Side-chain swaps in a minibinder against Suillus thioredoxin

The target was thioredoxin from Suillus: MVAEISTAAQLKELTTDASKLTVIDFTASWCPPCQAIKPVFEGLANDNANVNFVKVDLSEGTNELATMYSVTAMPTFIFLVGAEEVHRIRGANPAGLKSAIAQHAKPASSA

The starting binder was: DEEEEEEYMEIAEAFAAIYFRVEAEAEENEEAEELLEELKEIRPILMNYEDPREFARRFLRILKRYDDKHVPAEEYEEIIELLERFLENQ

Folding the sequences together gives this model.
């Protein structure tokens, strides 16, 4: 299940752990590619409990989070480790989502 | 048709990008506000998959009326080419 956020304060609560990956889905209900990739994003959220998955709903227009990250396309996926943006994907790219999560969800460490 | 669906999704992504850019400009630009109103009128058709070509025709008509004044010239040329190709694939 993917929670919706709309404010910088909400995002700040998710990003207090400097090692935790957060993936933000900037989406709109009138956007066909946004809706098409939604099941993929939700499936990834179910499979990766160690990652914060949230959405920002822009159906009624832009908001402070979209401005903060200079979102200019939909869907846009922003990848944060802690508070630092480490990656973004513009467009509905399921393979890119899976790859970026695999790369950033578990920082390299000795076994 | 998977190819047609993929092209339509690409068109939809371009529409959304242009829509948000124009929306930001509309607060201080009357021509951008007029363009936004036209984009709002066709936005509901975007989710109507029964006639994606009707959406594409309307979007193309709007873009050509307003030229590249509100869209970077390279991006404008790319979306015009995409729309024309989509409409010619019958």
């Amino acid at each position: 299940m993917v929670a919706e956020i709309s404010t910088a304060a909400q995002l700040k609560e998710l990003t207090t752990d400097a090692s935790k990956l957060t993936v933000i889905d900037f989406t709109a209900s009138w956007c066909p590619p946004c809706q098409a990739i939604k099941p993929v994003f939700e499936g990834l959220a179910n499979d990766n409990a160690n990652v914060n998955f949230v959405k920002v709903d822009l159906s009624e227009g832009t908001n402070e989070l979209a401005t903060m990250y200079s979102v200019t396309a939909m869907p846009t996926f922003i990848f944060l480790v802690g508070a630092e943006e480490v990656h973004r994907i513009r467009g509905a790219n399921p393979a890119g989502l899976k790859s970026a999560i695999a790369q950033h969800a578990k920082p390299a460490s000795s076994a | 048709d998977e190819e047609e669906e993929e092209e339509y999704m690409e068109i939809a992504e371009a529409f959304a990008a242009i829509y948000f850019r124009v929306e930001a400009e509309a607060e201080e630009n009357e021509e951008a506000e007029e363009l936004l109103e036209e984009l709002k009128e066709i936005r509901p058709i975007l989710m109507n998959y029964e006639d994606p070509r009707e959406f594409a025709r309307r979007f193309l008509r709007i873009l050509k009326r307003y030229d590249d004044k509100h869209v970077p010239a390279e991006e404008y040329e790319e979306i015009i080419e995409l729309l024309e190709r989509f409409l010619e694939n019958q």

All structures and binding changes described here were computed predictions, not measurements.

The first trial made F15M/A16N in the first helix of the starting binder. Phe15 had rested on the target's Trp30, and Ala16 on Trp30 and Met74. The predicted complex was far looser than with the parent, meaning the best design so far. The variant could not be placed reliably on the target. Losing an aromatic ring or crowding a polar amide into a nonpolar spot could each have been responsible, and neither swap was kept.

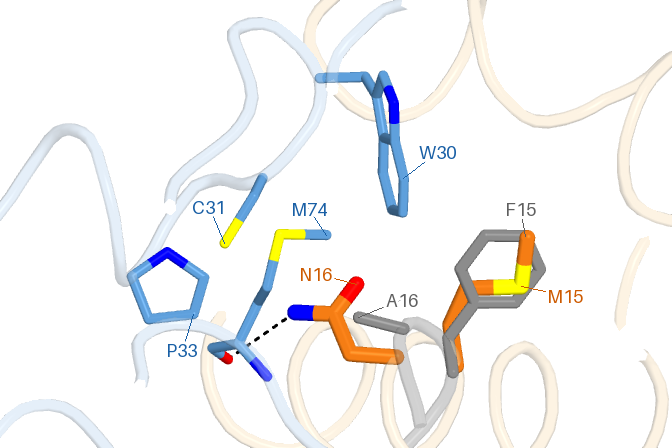
F15M/A16N near target Trp30 and Met74, with old side chains in gray, new ones in orange and target residues in blue. The close-ups each come from a single predicted structure, whose polar contacts are dashed; a bond that most other predictions lack is treated as absent in the text.

Next, A12M lengthened a binder alanine that lay against the target's Pro32 and Pro33. The predicted consequence was weakened binding. Met12 touched both prolines, but the binder's Met9 lost contact with Pro32, suggesting that the longer side chain disturbed its neighbor a helical turn away. Ala12 stayed.

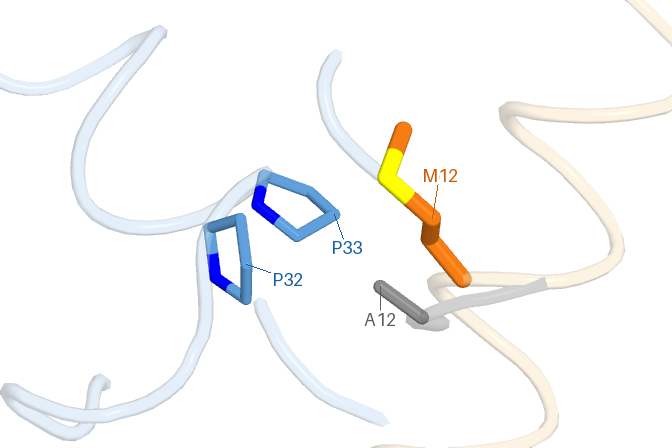
A12M beside target Pro32 and Pro33.

In the binder's second helix, L46F replaced a leucine that touched target Trp30 and Pro32. Relative to the parent, the swap was predicted to be detrimental to binding. No dependable arrangement emerged, perhaps because the rigid ring was too bulky, and the parent was retained.

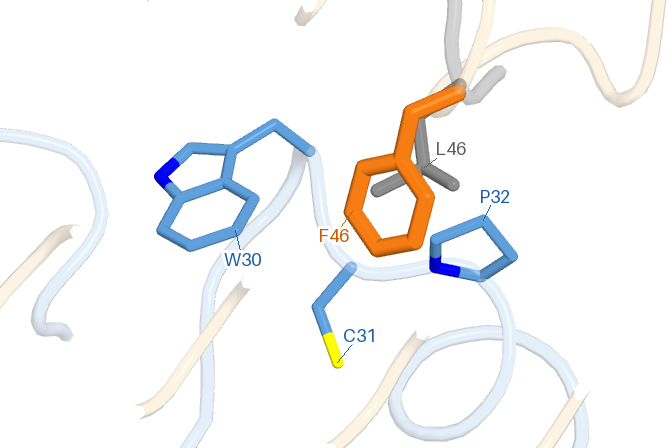
L46F beside target Trp30, Cys31 and Pro32.

A16V added two methyl groups to the binder alanine facing target Trp30 and Met74. In the parent, it seemed inconsequential for predicted binding. Val16 kept both contacts and added target Cys31. Elsewhere, binder Met47 reached target Gln35, while binder Glu13 lost its hydrogen bond to the backbone of target Ala92. The gains and the loss may have canceled, and the swap was not adopted.

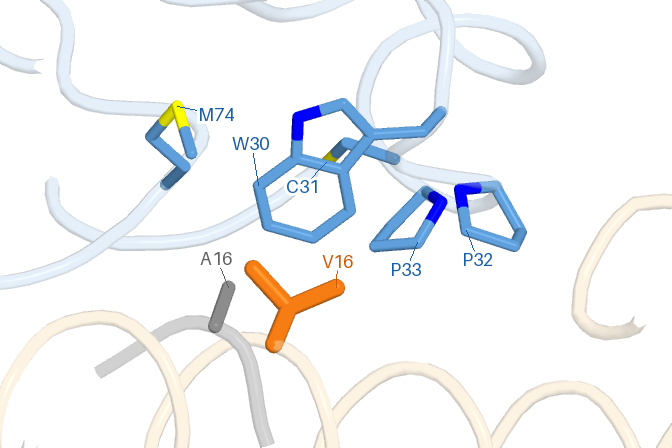
A16V among target Trp30, Cys31 and Met74.

A16M/A17V enlarged both the binder's Ala16, on target Trp30 and Met74, and its Ala17, which only grazed Thr72 and Ala73. The complex was expected to be looser than the parent's. Its geometry was uncertain, though added bulk might have held the helix away from the target. Both alanines remained.

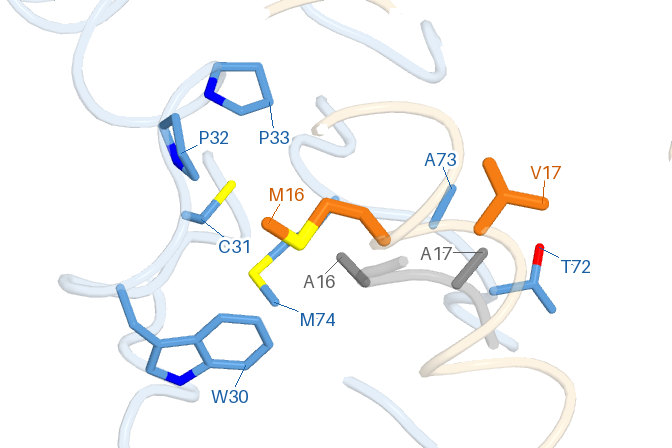
A16M/A17V near target Trp30, Thr72, Ala73 and Met74.

A12M/E13M put two methionines side by side. Binder Ala12 had touched target Pro32 and Pro33, while Glu13 had met Pro33 and Gly91 and hydrogen-bonded to the Ala92 backbone. The computed consequence was greatly weakened binding, with no trustworthy placement, and the pair was dropped. Since A12M alone had cost less, removing the glutamate's hydrogen-bonding carboxylate probably added to the harm.

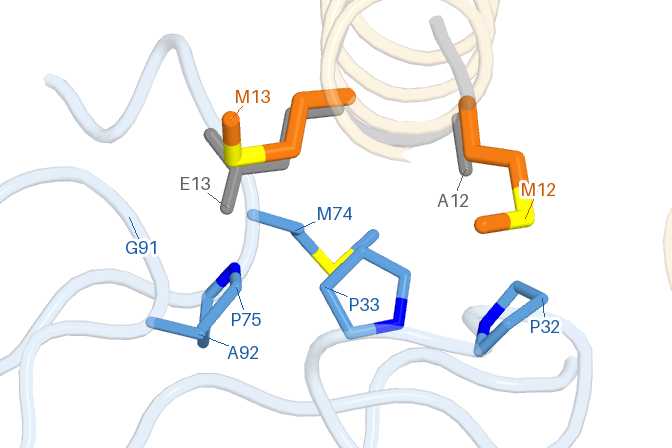
A12M/E13M near target Pro32, Pro33, Gly91 and Ala92.

F15L/A16E returned to the binder's Phe15 and Ala16, both on target Trp30, with Ala16 also on Met74. The pair was predicted to be highly detrimental relative to the parent and was discarded. The binder found no clear position. Burying a charge against nonpolar groups is usually costly, but that effect could not be separated from the loss of the phenyl ring.

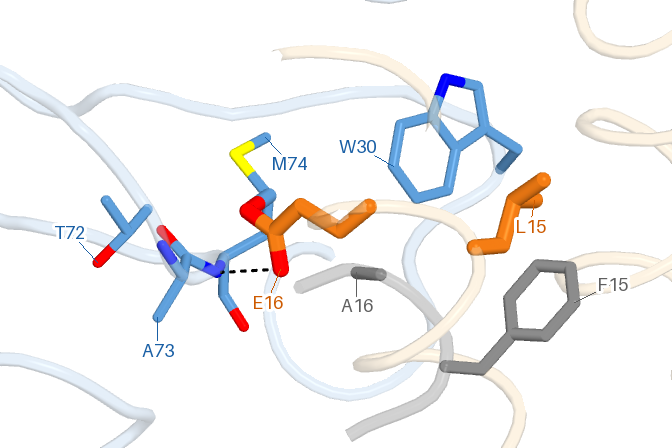
F15L/A16E near target Trp30 and Met74.

R43E reversed the charge of a binder arginine that lay against target Trp30 from the second helix. Placed in the parent, it seemed strongly unfavorable to modelled binding, and it left no reliable structure to inspect. Arginine's positive group can lie favorably over an electron-rich indole ring, which a shorter, negative glutamate probably could not do. Arg43 was retained.

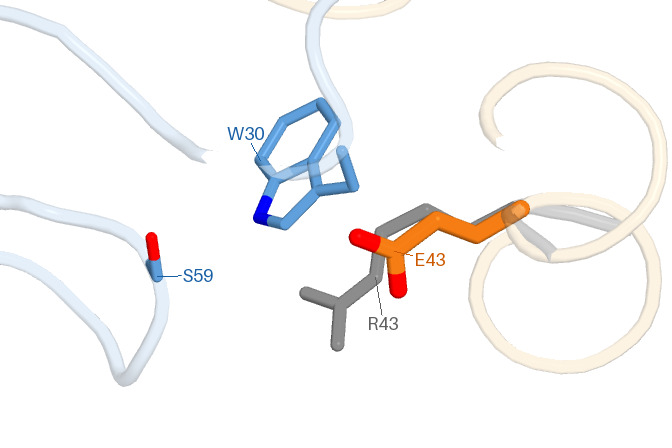
R43E laid onto the parent's pose, with target Trp30 and Ser59.

M9R/A16S made two binder positions more polar: Met9, on target Pro32 and Pro33, and Ala16, on Trp30 and Met74. The predicted complex was much looser than the parent's and had no well-defined arrangement. Either swap might have spoiled a hydrophobic contact, and the parent stood.

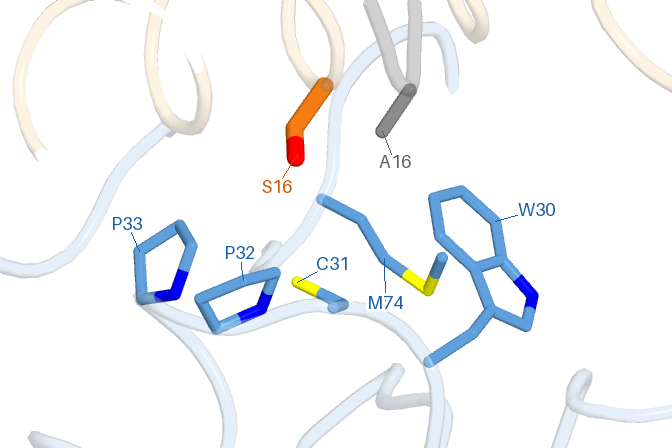
A16S, from M9R/A16S, near target Trp30, Cys31 and Met74.

Farther along the binder's first helix, F20L replaced a phenylalanine that touched target Leu58 and Met74. The predicted consequence was greatly strengthened binding. Leu20 kept Met74 and traded Leu58 for Thr72 and Ala73. The smaller aliphatic side chain probably let the helix settle better against this target loop. The F20L design became the parent.

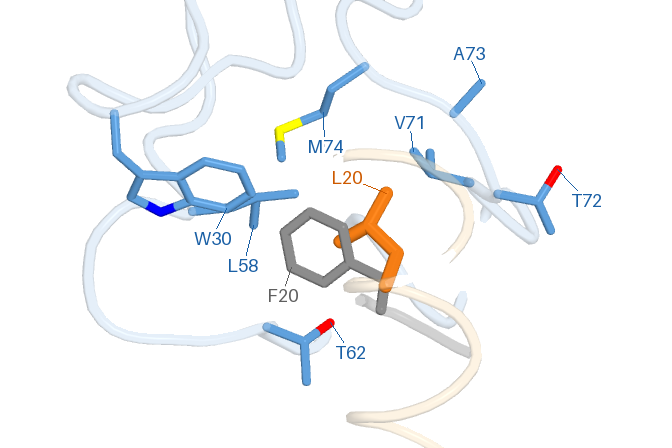
F20L among target Leu58, Thr72, Ala73 and Met74.

L20M then put an unbranched chain in place of that leucine, which had contacted target Thr72, Ala73 and Met74. Relative to the new parent, it was expected to be neutral for binding. Met20 held those contacts and added Val71, so a medium-sized nonpolar side chain apparently mattered more than extra reach. Leu20 stayed.

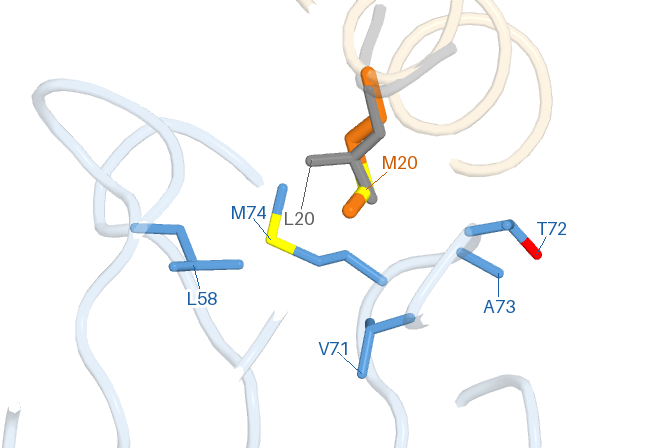
L20M beside target Val71, Thr72, Ala73 and Met74.

E13G/R43A cut back two binder side chains. Glu13 had touched target Pro33 and hydrogen-bonded to the Ala92 backbone, and Arg43 had leaned on Trp30. Together the swaps seemed very unfavorable to predicted binding, and no credible placement remained. Either lost interaction could have mattered, as could glycine's tendency to destabilize helices. Neither swap was kept.

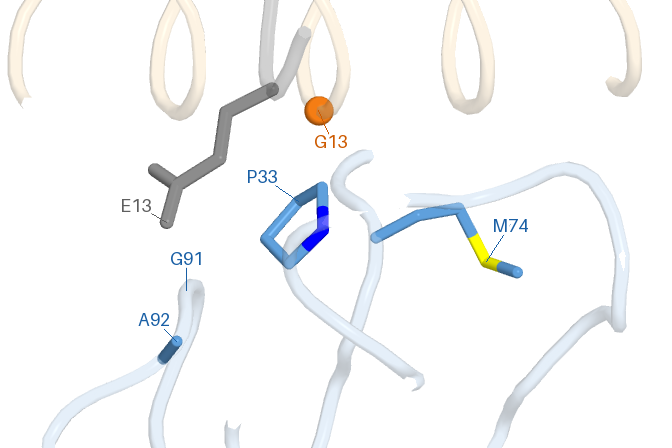
E13G, from E13G/R43A, near target Pro33, Gly91 and Ala92.

A17F/Y19M changed binder Ala17, at the edge of target Thr72 and Ala73, and binder Tyr19, on Trp30. The modelled complex was looser than the parent's. Phe17 merely brushed Thr72, while Met19 still touched Trp30. The new ring seemed to add little, and methionine may have been a poorer partner for the indole than tyrosine. The parent was unchanged.

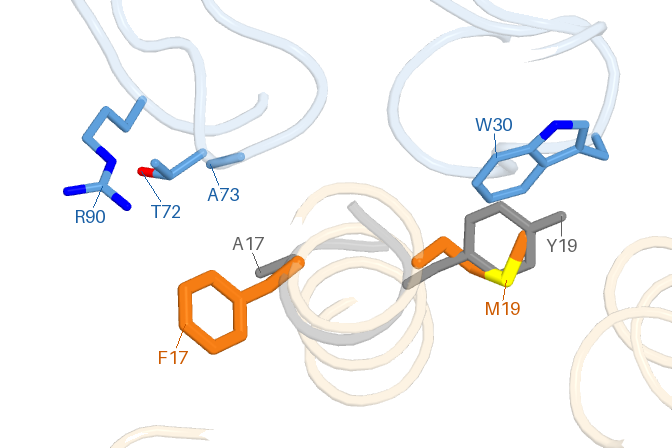
A17F/Y19M near target Trp30, Thr72 and Ala73.

M9R/M47T replaced binder Met9, on target Pro32 and Pro33, and the binder's loop residue Met47, on Trp30, Pro32 and Gln35. The computed consequence was much weaker binding. Arg9 made no lasting contact, and Thr47 gave up the methionine's packing for a hydrogen bond to the Trp30 backbone. That bond apparently could not repay the lost nonpolar contact, and both methionines stayed.

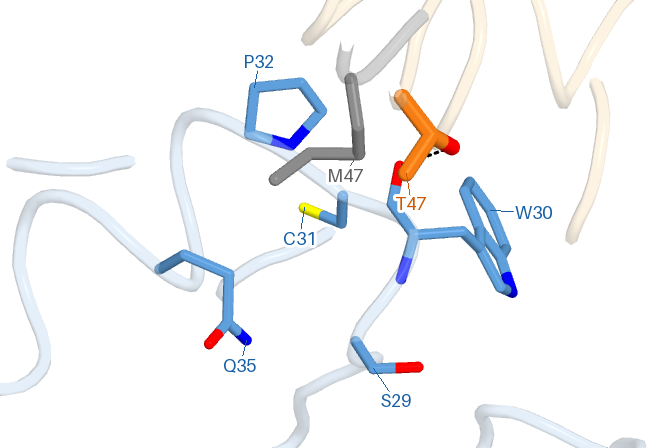
M47T, from M9R/M47T, near target Trp30, Pro32 and Gln35.

A17I/L20F enlarged binder Ala17, which skimmed target Thr72 and Ala73, and binder Leu20, which sat against those two and Met74. The pair was predicted to be highly detrimental relative to the parent and was rejected. Ile17 touched Ala73, while Phe20 met Leu58, Ala66, Val71 and Met74. Given the earlier F20L result, the returning ring probably explained much of the loss, despite its wide reach.

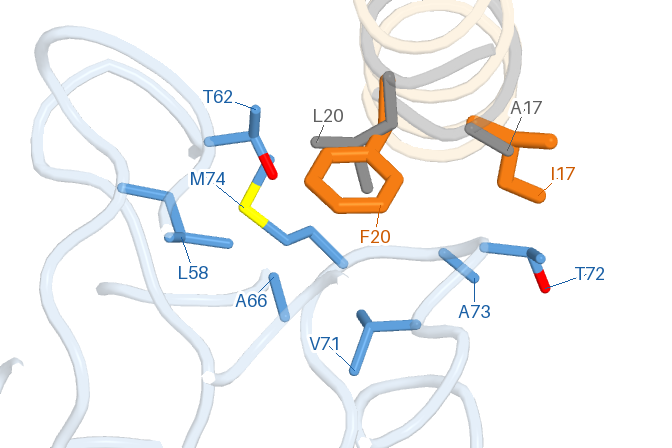
A17I/L20F among target Leu58, Ala66, Val71, Ala73 and Met74.

L20A trimmed the binder leucine on target Thr72, Ala73 and Met74 to a methyl group. In the parent, it seemed unfavorable to computed binding. Ala20 kept Thr72 and Ala73 but not Met74. The binder's Glu13 and Ala17 gained packing against target Gly91 and Ala73, respectively, while its Ala12 left Pro33. Alanine probably underfilled a space that suited leucine or methionine, and Leu20 was kept.

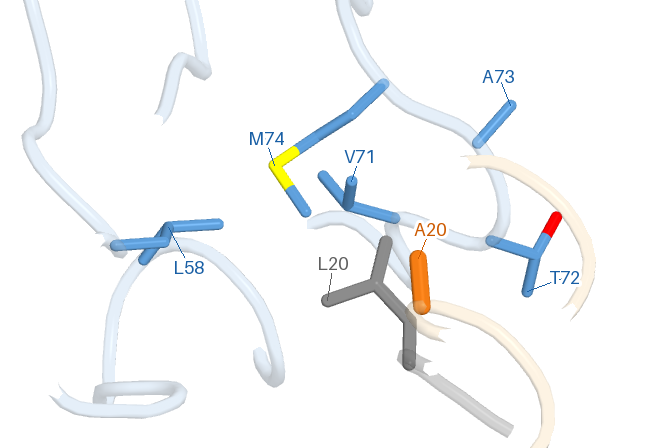
L20A beside target Thr72, Ala73 and Met74.

A17S/L46V gave a hydroxyl to binder Ala17, in faint contact with target Thr72 and Ala73, and shortened binder Leu46, on Trp30 and Pro32. The predicted complex was tighter than the parent's. Ser17 nestled against Ala73 and hydrogen-bonded to the Met74 backbone, while Val46 kept both of leucine's partners. The binder's Glu13 gained target Gly91, its Ala16 gained Cys31, its Leu20 traded Met74 for Val71, and its Ala12 lost Pro33. The new hydrogen bond was a plausible cause, but neither swap was tested alone. Both entered the parent.

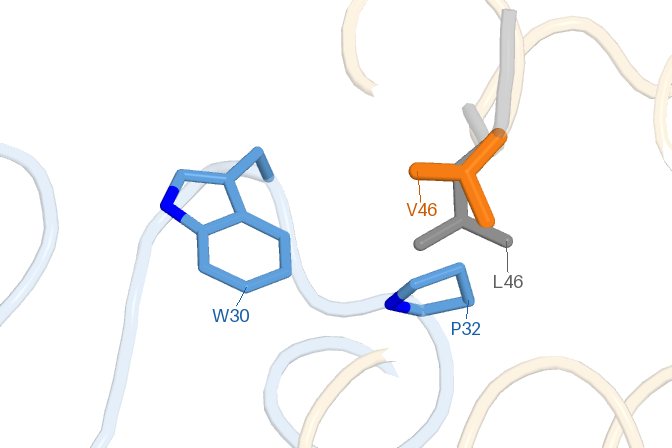
L46V, from A17S/L46V, beside target Trp30 and Pro32.

D1S/A24Q altered the binder's first residue and an alanine in its first helix, neither in steady contact with the target. The predicted consequence was preserved binding. Ser1 made no lasting contact, but Gln24 touched target Thr62 and hydrogen-bonded to the Val71 backbone. Binder Glu23 also met Thr62 and bonded to its backbone, and binder Leu20 reached target Leu58. The contacts did not explain the lack of gain, although polar bonds at an interface rim may simply replace bonds to water. The pair was not adopted.

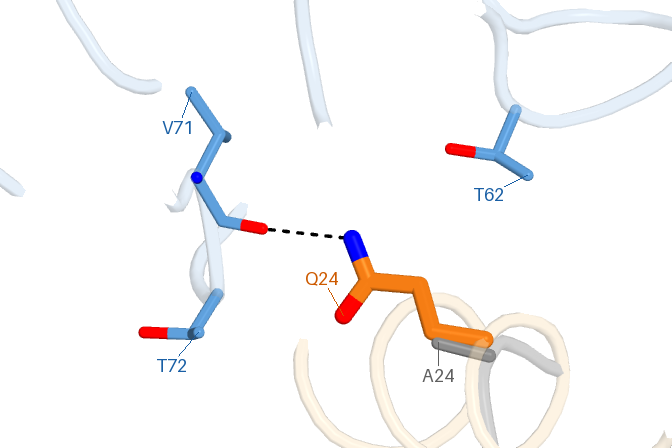
A24Q, from D1S/A24Q, near target Thr62, Val71 and Thr72.

L20E placed a carboxylate where the binder's leucine touched target Val71, Thr72 and Ala73. Relative to the parent, it was expected to be severely detrimental to binding. The variant had no reliable placement, probably because a charge was poorly tolerated at this largely nonpolar site, and it was set aside.

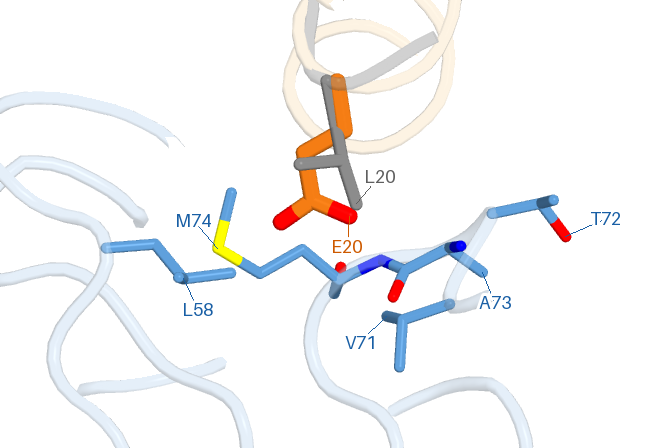
L20E laid onto the parent's pose, with target Val71, Thr72, Ala73 and Met74.

The best design overall carried F20L and A17S/L46V, and was predicted to bind far better than the starting binder, with a confidently modelled interface. Its sequence was: DEEEEEEYMEIAEAFASIYLRVEAEAEENEEAEELLEELKEIRPIVMNYEDPREFARRFLRILKRYDDKHVPAEEYEEIIELLERFLENQ

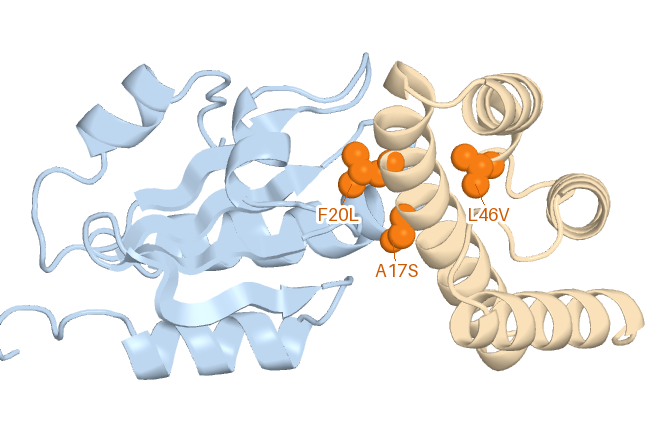
The final complex, with the target in pale blue, the binder in pale orange and the side chains changed by A17S/F20L/L46V as orange spheres.

The predictions favored a binder that surrounded the target's Trp30, Pro32 and Pro33 with mostly nonpolar side chains. Binder Phe15, Ala16, Tyr19, Arg43, Val46 and Met47 gathered around the tryptophan, while Met9, Ala12 and Tyr49 helped cover the prolines. Single swaps in the binder supported arginine over glutamate at position 43, alanine over methionine at 12, alanine or valine at 16, and an aliphatic residue over phenylalanine at 46. The case for keeping the aromatics at 15 and 19 and the methionines at 9 and 47 rested on paired swaps only.

Along the target loop from Val71 to Met74, the clearest preference was for a medium-sized nonpolar residue, leucine or methionine, at binder position 20. The favored design also made hydrogen bonds to the target's backbone, from Glu13 to Ala92, Ser17 to Met74 and Arg21 to Thr72, though further bonds from binder positions 23 and 24 brought no predicted gain. The predictions argued against phenylalanine, alanine or glutamate at binder position 20 and, less directly, against polar residues at 9 and 16, bulky ones at 17, and the loss of glutamate at 13.